A glutamate on a loop of the target, held in salt bridges by both an arginine and a lysine of the binder, was the landmark of the starting interface. The target was an Lcl C-terminal domain-containing protein from Nitrospinota, and the binder was a nanobody. All structures and binding effects described here were computed, and none was measured.

Target sequence: MEKPKSRFIKSDNGTIYDSQTSLTWKATDSYLDLEKEVTWDEAQEYAKQVNAENFGGHNDWRLPSFQEAASLYDEEKLNKDFKGGDIRMDSIFPPGAGNTTWTTEERGKEAQILFYINGCPYWYEKNDKTISHAVRLVRRG

Starting nanobody: QLQLVESGGGLVQAGGSMRLSCAASRNVSGYRMGWHRQAPGKQRELVAKIILGFTDYADSVKGRFTISRDNTKNTVYLQMNSLKVEDTAVYYCAAYDPVSQPLYWGQGTQVTVSS

The two are predicted to dock like this:
């Protein structure tokens, strides 16, 4: 009897489908694409450019909610961030990504990130370039 | 396997313009595409790069060179204006797939700027 298929399905168009959540993730995050960290406002522009390119045949890429971002955190998985540090994400995602993602949660001048080293949320100013982050884009379907 | 073929090089007078093309053998949307150049006796240097509409340029060419891409043709362009003798070099197209992380190079095209 063949085992069930894996949770994640990688396509040759740079997308990864998560059968557990029915979400599709962009395989590379903004750090892998841009070779730099981004502010929350810059993450919005990144999503706009990914959509303008019709990446993977889609134009509805967006920042994840905190819950959507958290669905990729898994204590049993090991991957590497851009500094060579450990992050808790399936190795199907290319190594060398940022260790955070911006999310859609906002409060005033701050927005929330998920930290893939420990799975915890943190709040940062949207435009503070001295403490910038990454973003991994998602879409439903 | 990805193949990159540069074209458009040649001889041009200083102050002139030239457009280089790099045709990719398959879809490269989402790749980081770039132009590098190597003058005689010098190390190869980055000239311009583009990914997802984001561009970056070497200081020596800012304001004079423009990188662009046409994903429907799998082609990347380098528009070179206000050319100087020091722009003389072999220009190479490069492609980097951030998903699988290989780097591909074309064979280069000669640009010669005469005074």
């Amino acid at each position: 009897m063949e085992k069930p298929k894996s949770r994640f399905i990688k396509s040759d168009n740079g997308t990864i489908y998560d059968s557990q959540t029915s979400l599709t993730w962009k395989a590379t995050d903004s750090y892998l694409d841009l070779e730099k960290e981004v502010t929350w406002d810059e993450a919005q522009e990144y999503a706009k450019q990914v959509n303008a390119e019709n990446f993977g045949g889609h134009n509805d890429w967006r920042l994840p909610s905190f819950q959507e971002a958290a669905s990729l955190y898994d204590e049993e998985k090991l991957n590497k961030d851009f500094k060579g540090g450990d992050i808790r994400m399936d190795s199907i995602f290319p190594p060398g990504a940022g260790n955070t993602t911006w999310t859609t949660e906002e409060r005033g001048k701050e927005a929330q990130i998920l930290f893939y080293i420990n799975g915890c949320p943190y709040w940062y100013e949207k435009n503070d370039k001295t403490i910038s982050h990454a973003v991994r884009l998602v879409r439903r379907g | 396997q990805l193949q990159l073929v540069e074209s458009g090089g040649g001889l041009v007078q200083a102050g002139g313009s030239m457009r280089l093309s790099c045709a990719a053998s398959r879809n490269v949307s989402g790749y980081r595409m770039g132009w590098h150049r190597q003058a005689p006796g010098k190390q190869r240097e980055l000239v311009a790069k583009i990914i997802l509409g984001f561009t970056d340029y070497a200081d020596s060419v800012k304001g004079r060179f423009t990188i662009s891409r046409d994903n429907t043709k799998n082609t990347v362009y380098l528009q070179m204006n206000s050319l100087k003798v020091e722009d003389t070099a072999v220009y190479y197209c490069a492609a980097y797939d951030p998903v699988s992380q290989p780097l591909y190079w074309g064979q280069g095209t000669q640009v010669t700027v005469s005074s």

Numbering runs sequentially along each chain and follows no antibody scheme. The glutamate, target Glu35, paired with binder Arg32 in CDR1 and Lys49 in CDR2. Also in CDR2, Ile51, Leu52 and Phe54 lay against the target's helices, while CDR3 reached the loops bearing target Thr28 and Pro95. This design was the first template, meaning the best design so far, from which each variant was made.

Predicted binding deteriorated sharply after the CDR2 substitutions lysine 49 to serine and phenylalanine 54 to leucine. Lys49 had paired with target Glu35, and Phe54 had rested on target Leu34, Glu45, Tyr46 and Gln49. The variant could not be placed reliably, so its contacts were unknown. A short, neutral serine cannot form a salt bridge, which suggested one cause, although the leucine may have contributed.

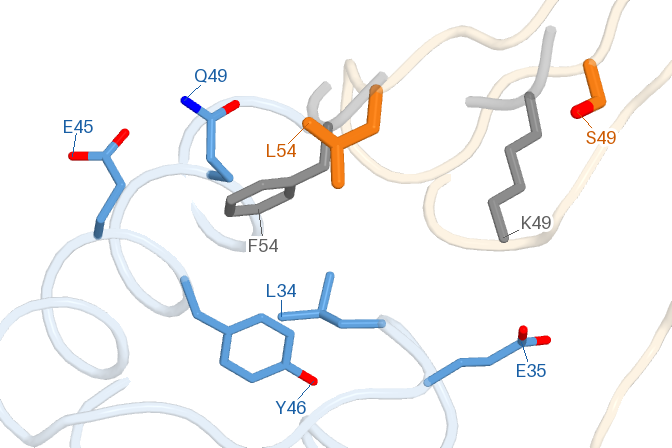
Lysine 49 to serine and phenylalanine 54 to leucine, with old side chains in gray, new ones in orange, and target Leu34, Glu35, Glu45, Tyr46 and Gln49 in blue. Here and below, any dashes link polar atoms that lie close in one sampled model; the text goes by what most predictions agree on, which may be fewer bonds.

Once phenylalanine 54 to tyrosine and proline 98 to serine were introduced, the nanobody became a much weaker predicted binder. No dependable bound structure emerged. Tyrosine added a hydroxyl to a ring that had lain against the helices, while serine replaced a rigid CDR3 residue that had rested on target Thr28. Either the added polarity or a looser loop could have been responsible.

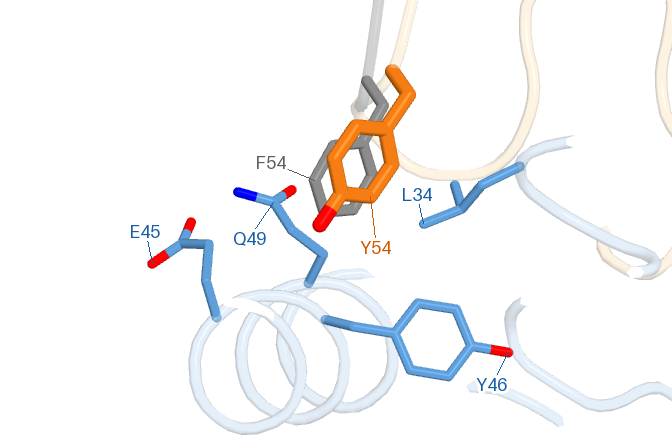
Phenylalanine 54 to tyrosine, beside target Leu34, Glu45, Tyr46 and Gln49.

Computed affinity following phenylalanine 54 to tyrosine, now with valine 99 to leucine, turned out far lower. Tyr54 kept target Leu34 and Gln49 but lost Glu45 and Tyr46, and CDR3 position 99 moved from target Thr28 to Pro95. Binder Leu52 left target Asp33, and binder Gln101 lost its hydrogen bond to the Pro95 backbone. New hydrogen bonds, from binder Ser29 to the target's Glu53 backbone and from binder Ser100 to Glu35, apparently did not compensate. Such scattered changes suggested a shifted fit, attributable to neither substitution alone.

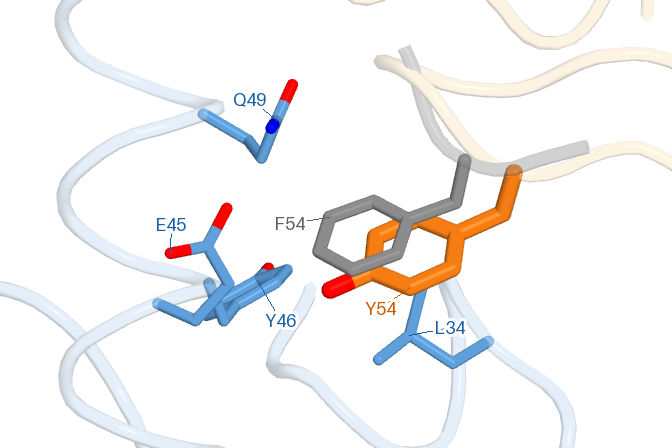
Phenylalanine 54 to tyrosine, with target Leu34, Glu45, Tyr46 and Gln49.

By the model's reckoning, the variant with arginine 32 to tyrosine and isoleucine 51 to lysine bound far more weakly than the template. Besides pairing with Glu35, Arg32 had hydrogen-bonded to the backbone of target Leu32 and Asp33, and Ile51 had leaned on Asp33. The new arrangement was too uncertain to interpret. Tyrosine lacks arginine's charge and array of hydrogen-bond donors, a plausible loss that a lysine near the acidic Asp33 seemingly could not repair.

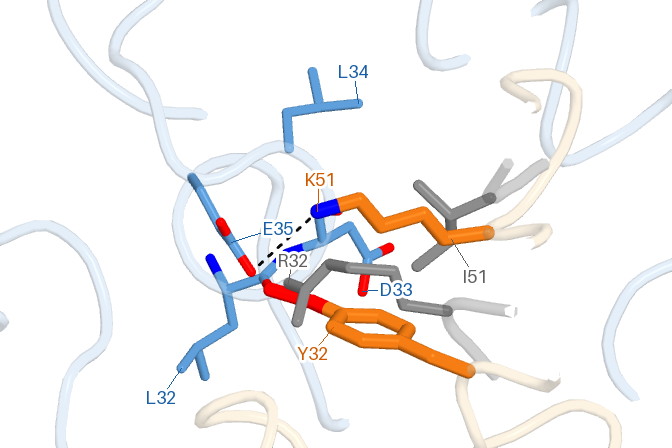
Arginine 32 to tyrosine and isoleucine 51 to lysine, near target Leu32, Asp33, Leu34 and Glu35.

Modelled binding improved after serine 29 to valine in CDR1. The serine had made no lasting contact, whereas the valine brushed target Glu53 and Phe55. Its branched hydrocarbon side chain probably suited the nonpolar ring of Phe55 better than a hydroxyl did. This substitution came alone, so the gain could be assigned to it, and the variant became the template.

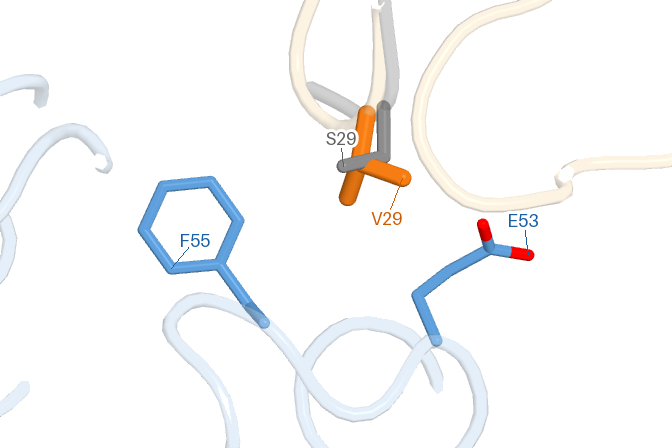
Serine 29 to valine, beside target Glu53 and Phe55.

With leucine 52 to phenylalanine and aspartate 97 to asparagine introduced, the nanobody became a tighter binder in the prediction. Phe52 kept the leucine's contacts with target Asp33, Val50 and Glu53 and also reached Lys26, Gln49 and Phe55. Position 97 in CDR3 had no stable partner before or after, and binder Gln101 lost its hydrogen bond to target Pro95. The broad aromatic ring offered the visible explanation, but removing a negative charge may also have helped against this acidic site. Both substitutions entered the template.

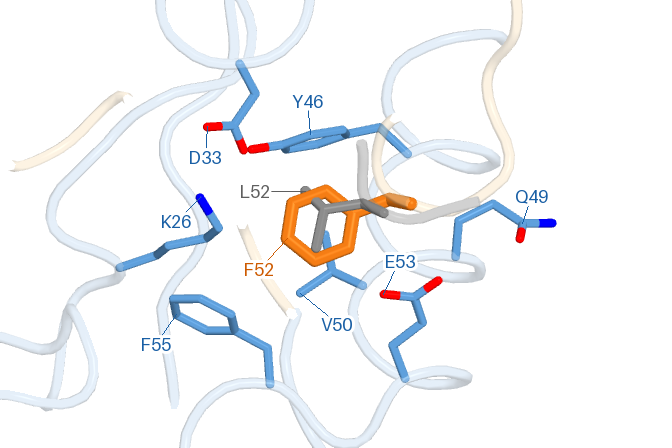
Leucine 52 to phenylalanine, among target Lys26, Asp33, Gln49, Val50, Glu53 and Phe55.

Predicted affinity following phenylalanine 54 to glycine and proline 98 to alanine turned out much lower. The variant had no trustworthy placement on the target. Glycine removed the entire side chain that had covered target Leu34 and the neighbouring helix, and alanine removed the ring that had met target Thr28. Both also free the backbone, so lost packing and added flexibility were each plausible causes.

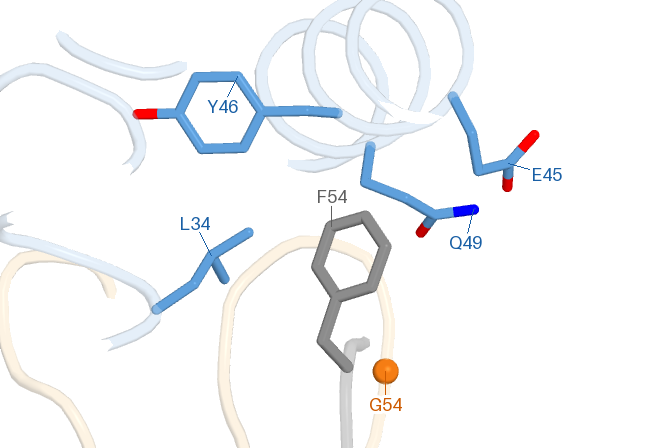
Phenylalanine 54 to glycine, laid onto the template's pose beside target Leu34, Glu45, Tyr46 and Gln49.

The model judged the variant with isoleucine 51 to valine and proline 98 to alanine a far weaker binder than the template. Val51 still lay against target Asp33, but Ala98 only grazed target Thr28, Leu32 and Pro94. Binder Arg32 lost its hydrogen bond to the Asp33 backbone, and binder Val99 came away from Thr28. These modest truncations seemed to have unsettled their neighbours, though their shares could not be separated.

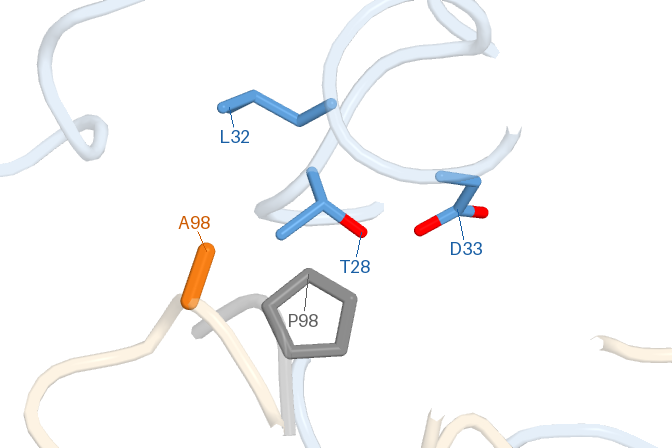
Proline 98 to alanine, near target Thr28, Leu32 and Asp33.

Computed binding deteriorated greatly after arginine 32 to proline. The salt bridge to target Glu35 and the hydrogen bonds to the Leu32 and Asp33 backbone vanished, and the proline found no steady partner. In CDR3, Pro98 gained target Pro94 while Val99 lost Thr28. This single substitution showed that position 32 mattered, probably through arginine's polar network, although proline may also have distorted CDR1.

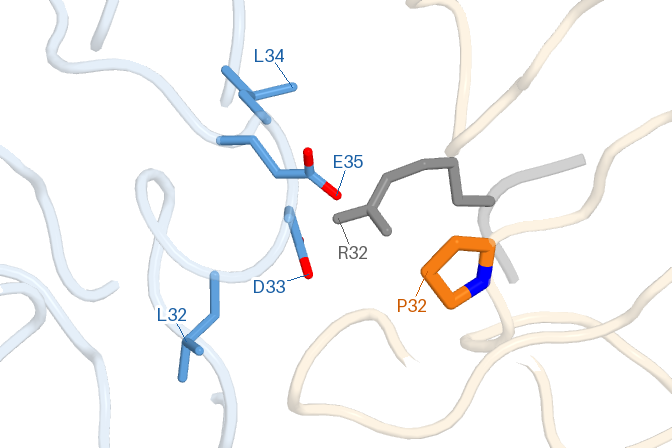
Arginine 32 to proline, beside target Leu32, Asp33, Leu34 and Glu35.

Once arginine 32 to isoleucine and phenylalanine 52 to histidine were introduced, the nanobody was expected to bind far more weakly. Ile32 made only glancing contact with target Leu32 and Asp33, and binder Val99 again lost target Thr28. His52 hydrogen-bonded to target Lys26 and Glu53 and kept much of the ring's packing, though not with Asp33. The missing arginine was a likely cause, but a cost from the histidine could not be excluded.

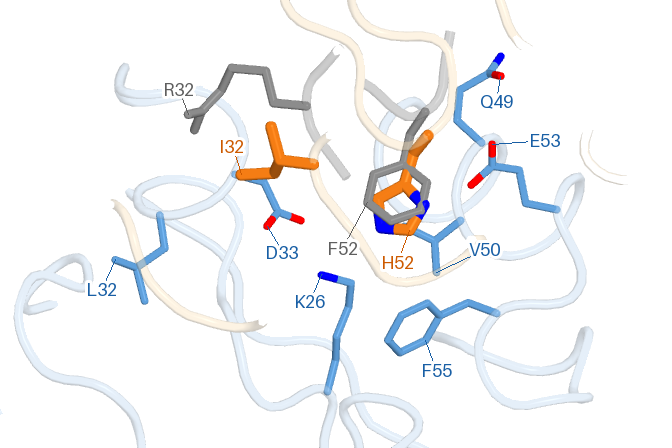
Arginine 32 to isoleucine and phenylalanine 52 to histidine, with target Lys26, Leu32, Asp33, Val50, Glu53 and Phe55.

Modelled affinity following glycine 30 to tyrosine and phenylalanine 52 to aspartate turned out far lower. Gly30 in CDR1 had lightly touched target Phe55, and Phe52 had spread across a patch that included target Asp33 and Glu53. With no credible complex to inspect, the explanation rested on chemistry: aspartate might have been repelled by those acids, and tyrosine might have been too bulky for a glycine's place.

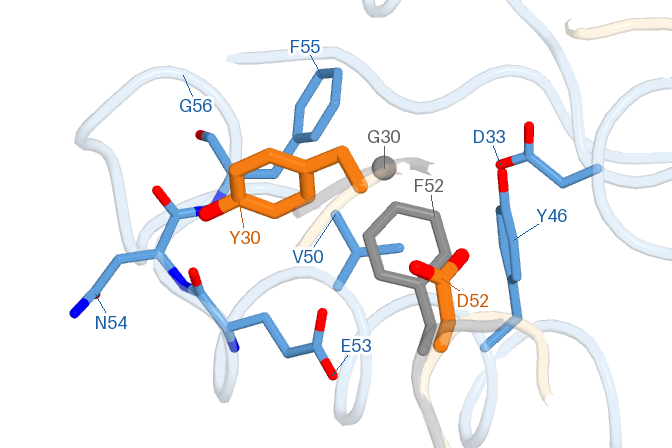
Glycine 30 to tyrosine and phenylalanine 52 to aspartate, laid onto the template's pose near target Asp33, Val50, Glu53 and Phe55.

By the model's estimate, the variant with lysine 49 to tyrosine and isoleucine 51 to histidine was a much weaker binder than the template. The old residues had engaged target Glu35 and Asp33, respectively, and the new ones could not be located with confidence. The loss of lysine's charge, or crowding of CDR2 by the rings, may have been to blame.

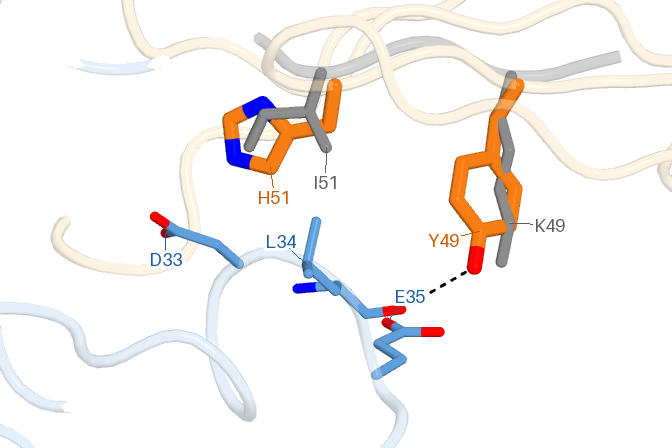
Lysine 49 to tyrosine and isoleucine 51 to histidine, beside target Asp33, Leu34 and Glu35.

Predicted binding improved after valine 28 to threonine in CDR1 and proline 102 to aspartate in CDR3. Neither position touched the target steadily before or after, so the contacts did not explain the gain. An indirect effect on loop shape was possible. Both substitutions were carried into the template.

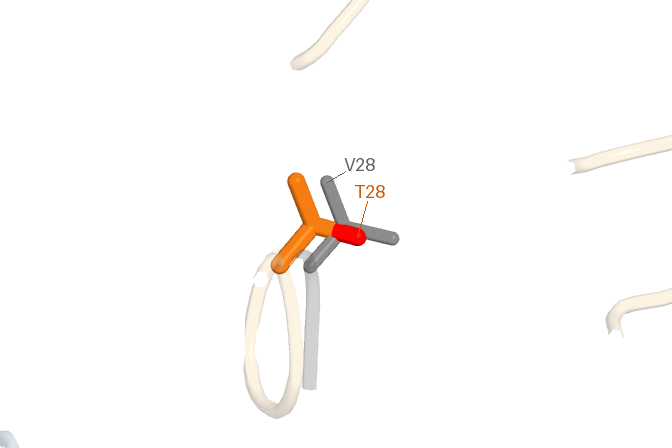
Valine 28 to threonine in the binder, with no target residue close enough to be drawn.

Once phenylalanine 54 to valine was introduced, the nanobody was predicted to bind neither more tightly nor more weakly. Valine kept the contact with target Leu34 and gave up Glu45, Tyr46 and Gln49, which suggested that those further contacts contributed little in this template. It also cautioned against blaming the earlier paired losses simply on the absence of phenylalanine. The template kept Phe54.

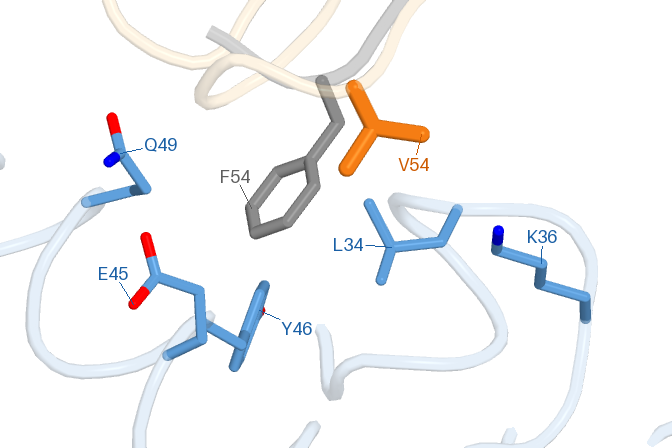
Phenylalanine 54 to valine, with target Leu34, Lys36, Glu45, Tyr46 and Gln49.

Computed affinity following leucine 103 to alanine turned out essentially unchanged. This CDR3 position had no persistent target contact with either side chain, so shortening it presumably took nothing from the interface. The substitution was not retained.

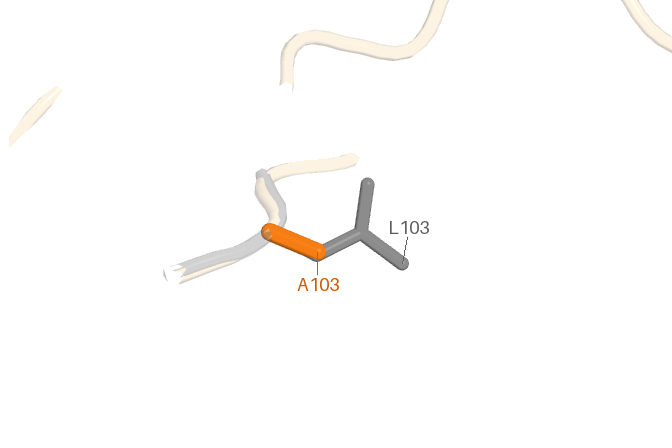
Leucine 103 to alanine, with no target residue near enough to be shown.

The model rated the variant with threonine 28 to valine and glutamine 101 to leucine a weaker binder than the template. Binder position 28, returned to its original residue, still made no regular contact. Gln101 had regained its hydrogen bond to the backbone of target Pro95 in the template, and leucine's side chain could neither form that bond nor find another partner. This may have explained the decline, but the reversion could also have undone part of an earlier gain. Neither substitution was kept.

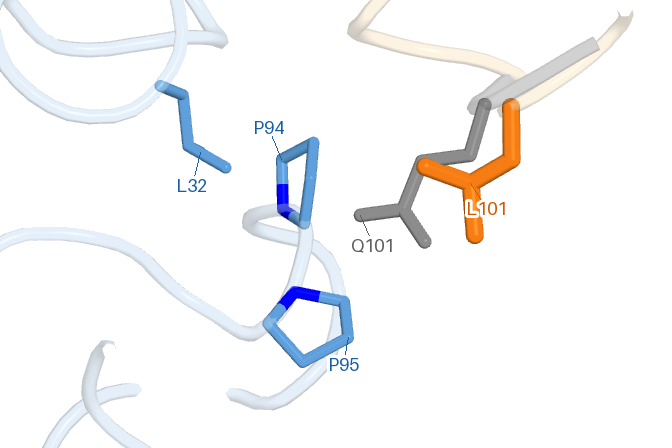
Glutamine 101 to leucine, near target Leu32, Pro94 and Pro95.

The best design overall therefore carried valine 28 to threonine, serine 29 to valine, leucine 52 to phenylalanine, aspartate 97 to asparagine and proline 102 to aspartate. It was predicted to bind far better than the starting nanobody, and its interface was modelled with confidence.

Final nanobody: QLQLVESGGGLVQAGGSMRLSCAASRNTVGYRMGWHRQAPGKQRELVAKIIFGFTDYADSVKGRFTISRDNTKNTVYLQMNSLKVEDTAVYYCAAYNPVSQDLYWGQGTQVTVSS

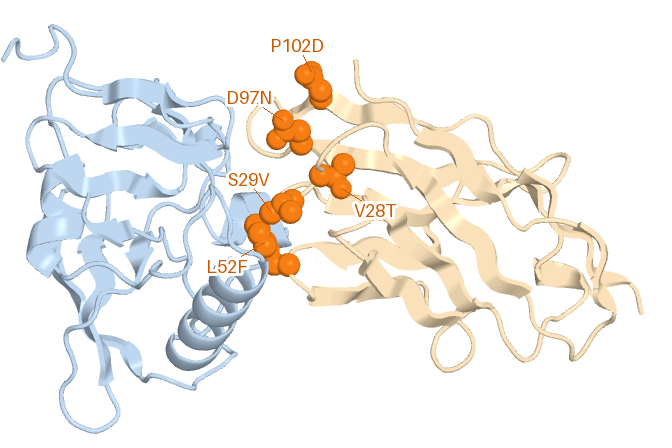
The whole final complex, with the target in pale blue, the binder in pale orange and the side chains that differ from the start as orange spheres.

Against this target, the predictions favored positive charge facing Glu35 and hydrophobic side chains over the adjoining helices. Binder Arg32 supplied both a salt bridge and hydrogen bonds to the target backbone, and every variant lacking it fared far worse. So did those lacking Lys49, Ile51 or Pro98, although these were changed only in pairs. The favored binder also had valine at 29 against target Phe55 and a broad, nonpolar ring at 52 over target Val50 and its neighbours. Position 54 accepted either phenylalanine or valine against target Leu34. In CDR3, Pro98 and Val99 covered target Thr28, with Val99 also reaching Ala27, and the amide of Gln101 bonded to the Pro95 backbone. Framework Arg69 and Asn71, never varied, met target Glu53 through a salt bridge and a hydrogen bond, respectively.

The predictions argued most directly against removing Arg32. With the caution owed to paired substitutions, they also disfavored a neutral residue at binder position 49, an acid at 52, tyrosine or glycine at 54, and replacement of Ile51, Pro98 or Gln101.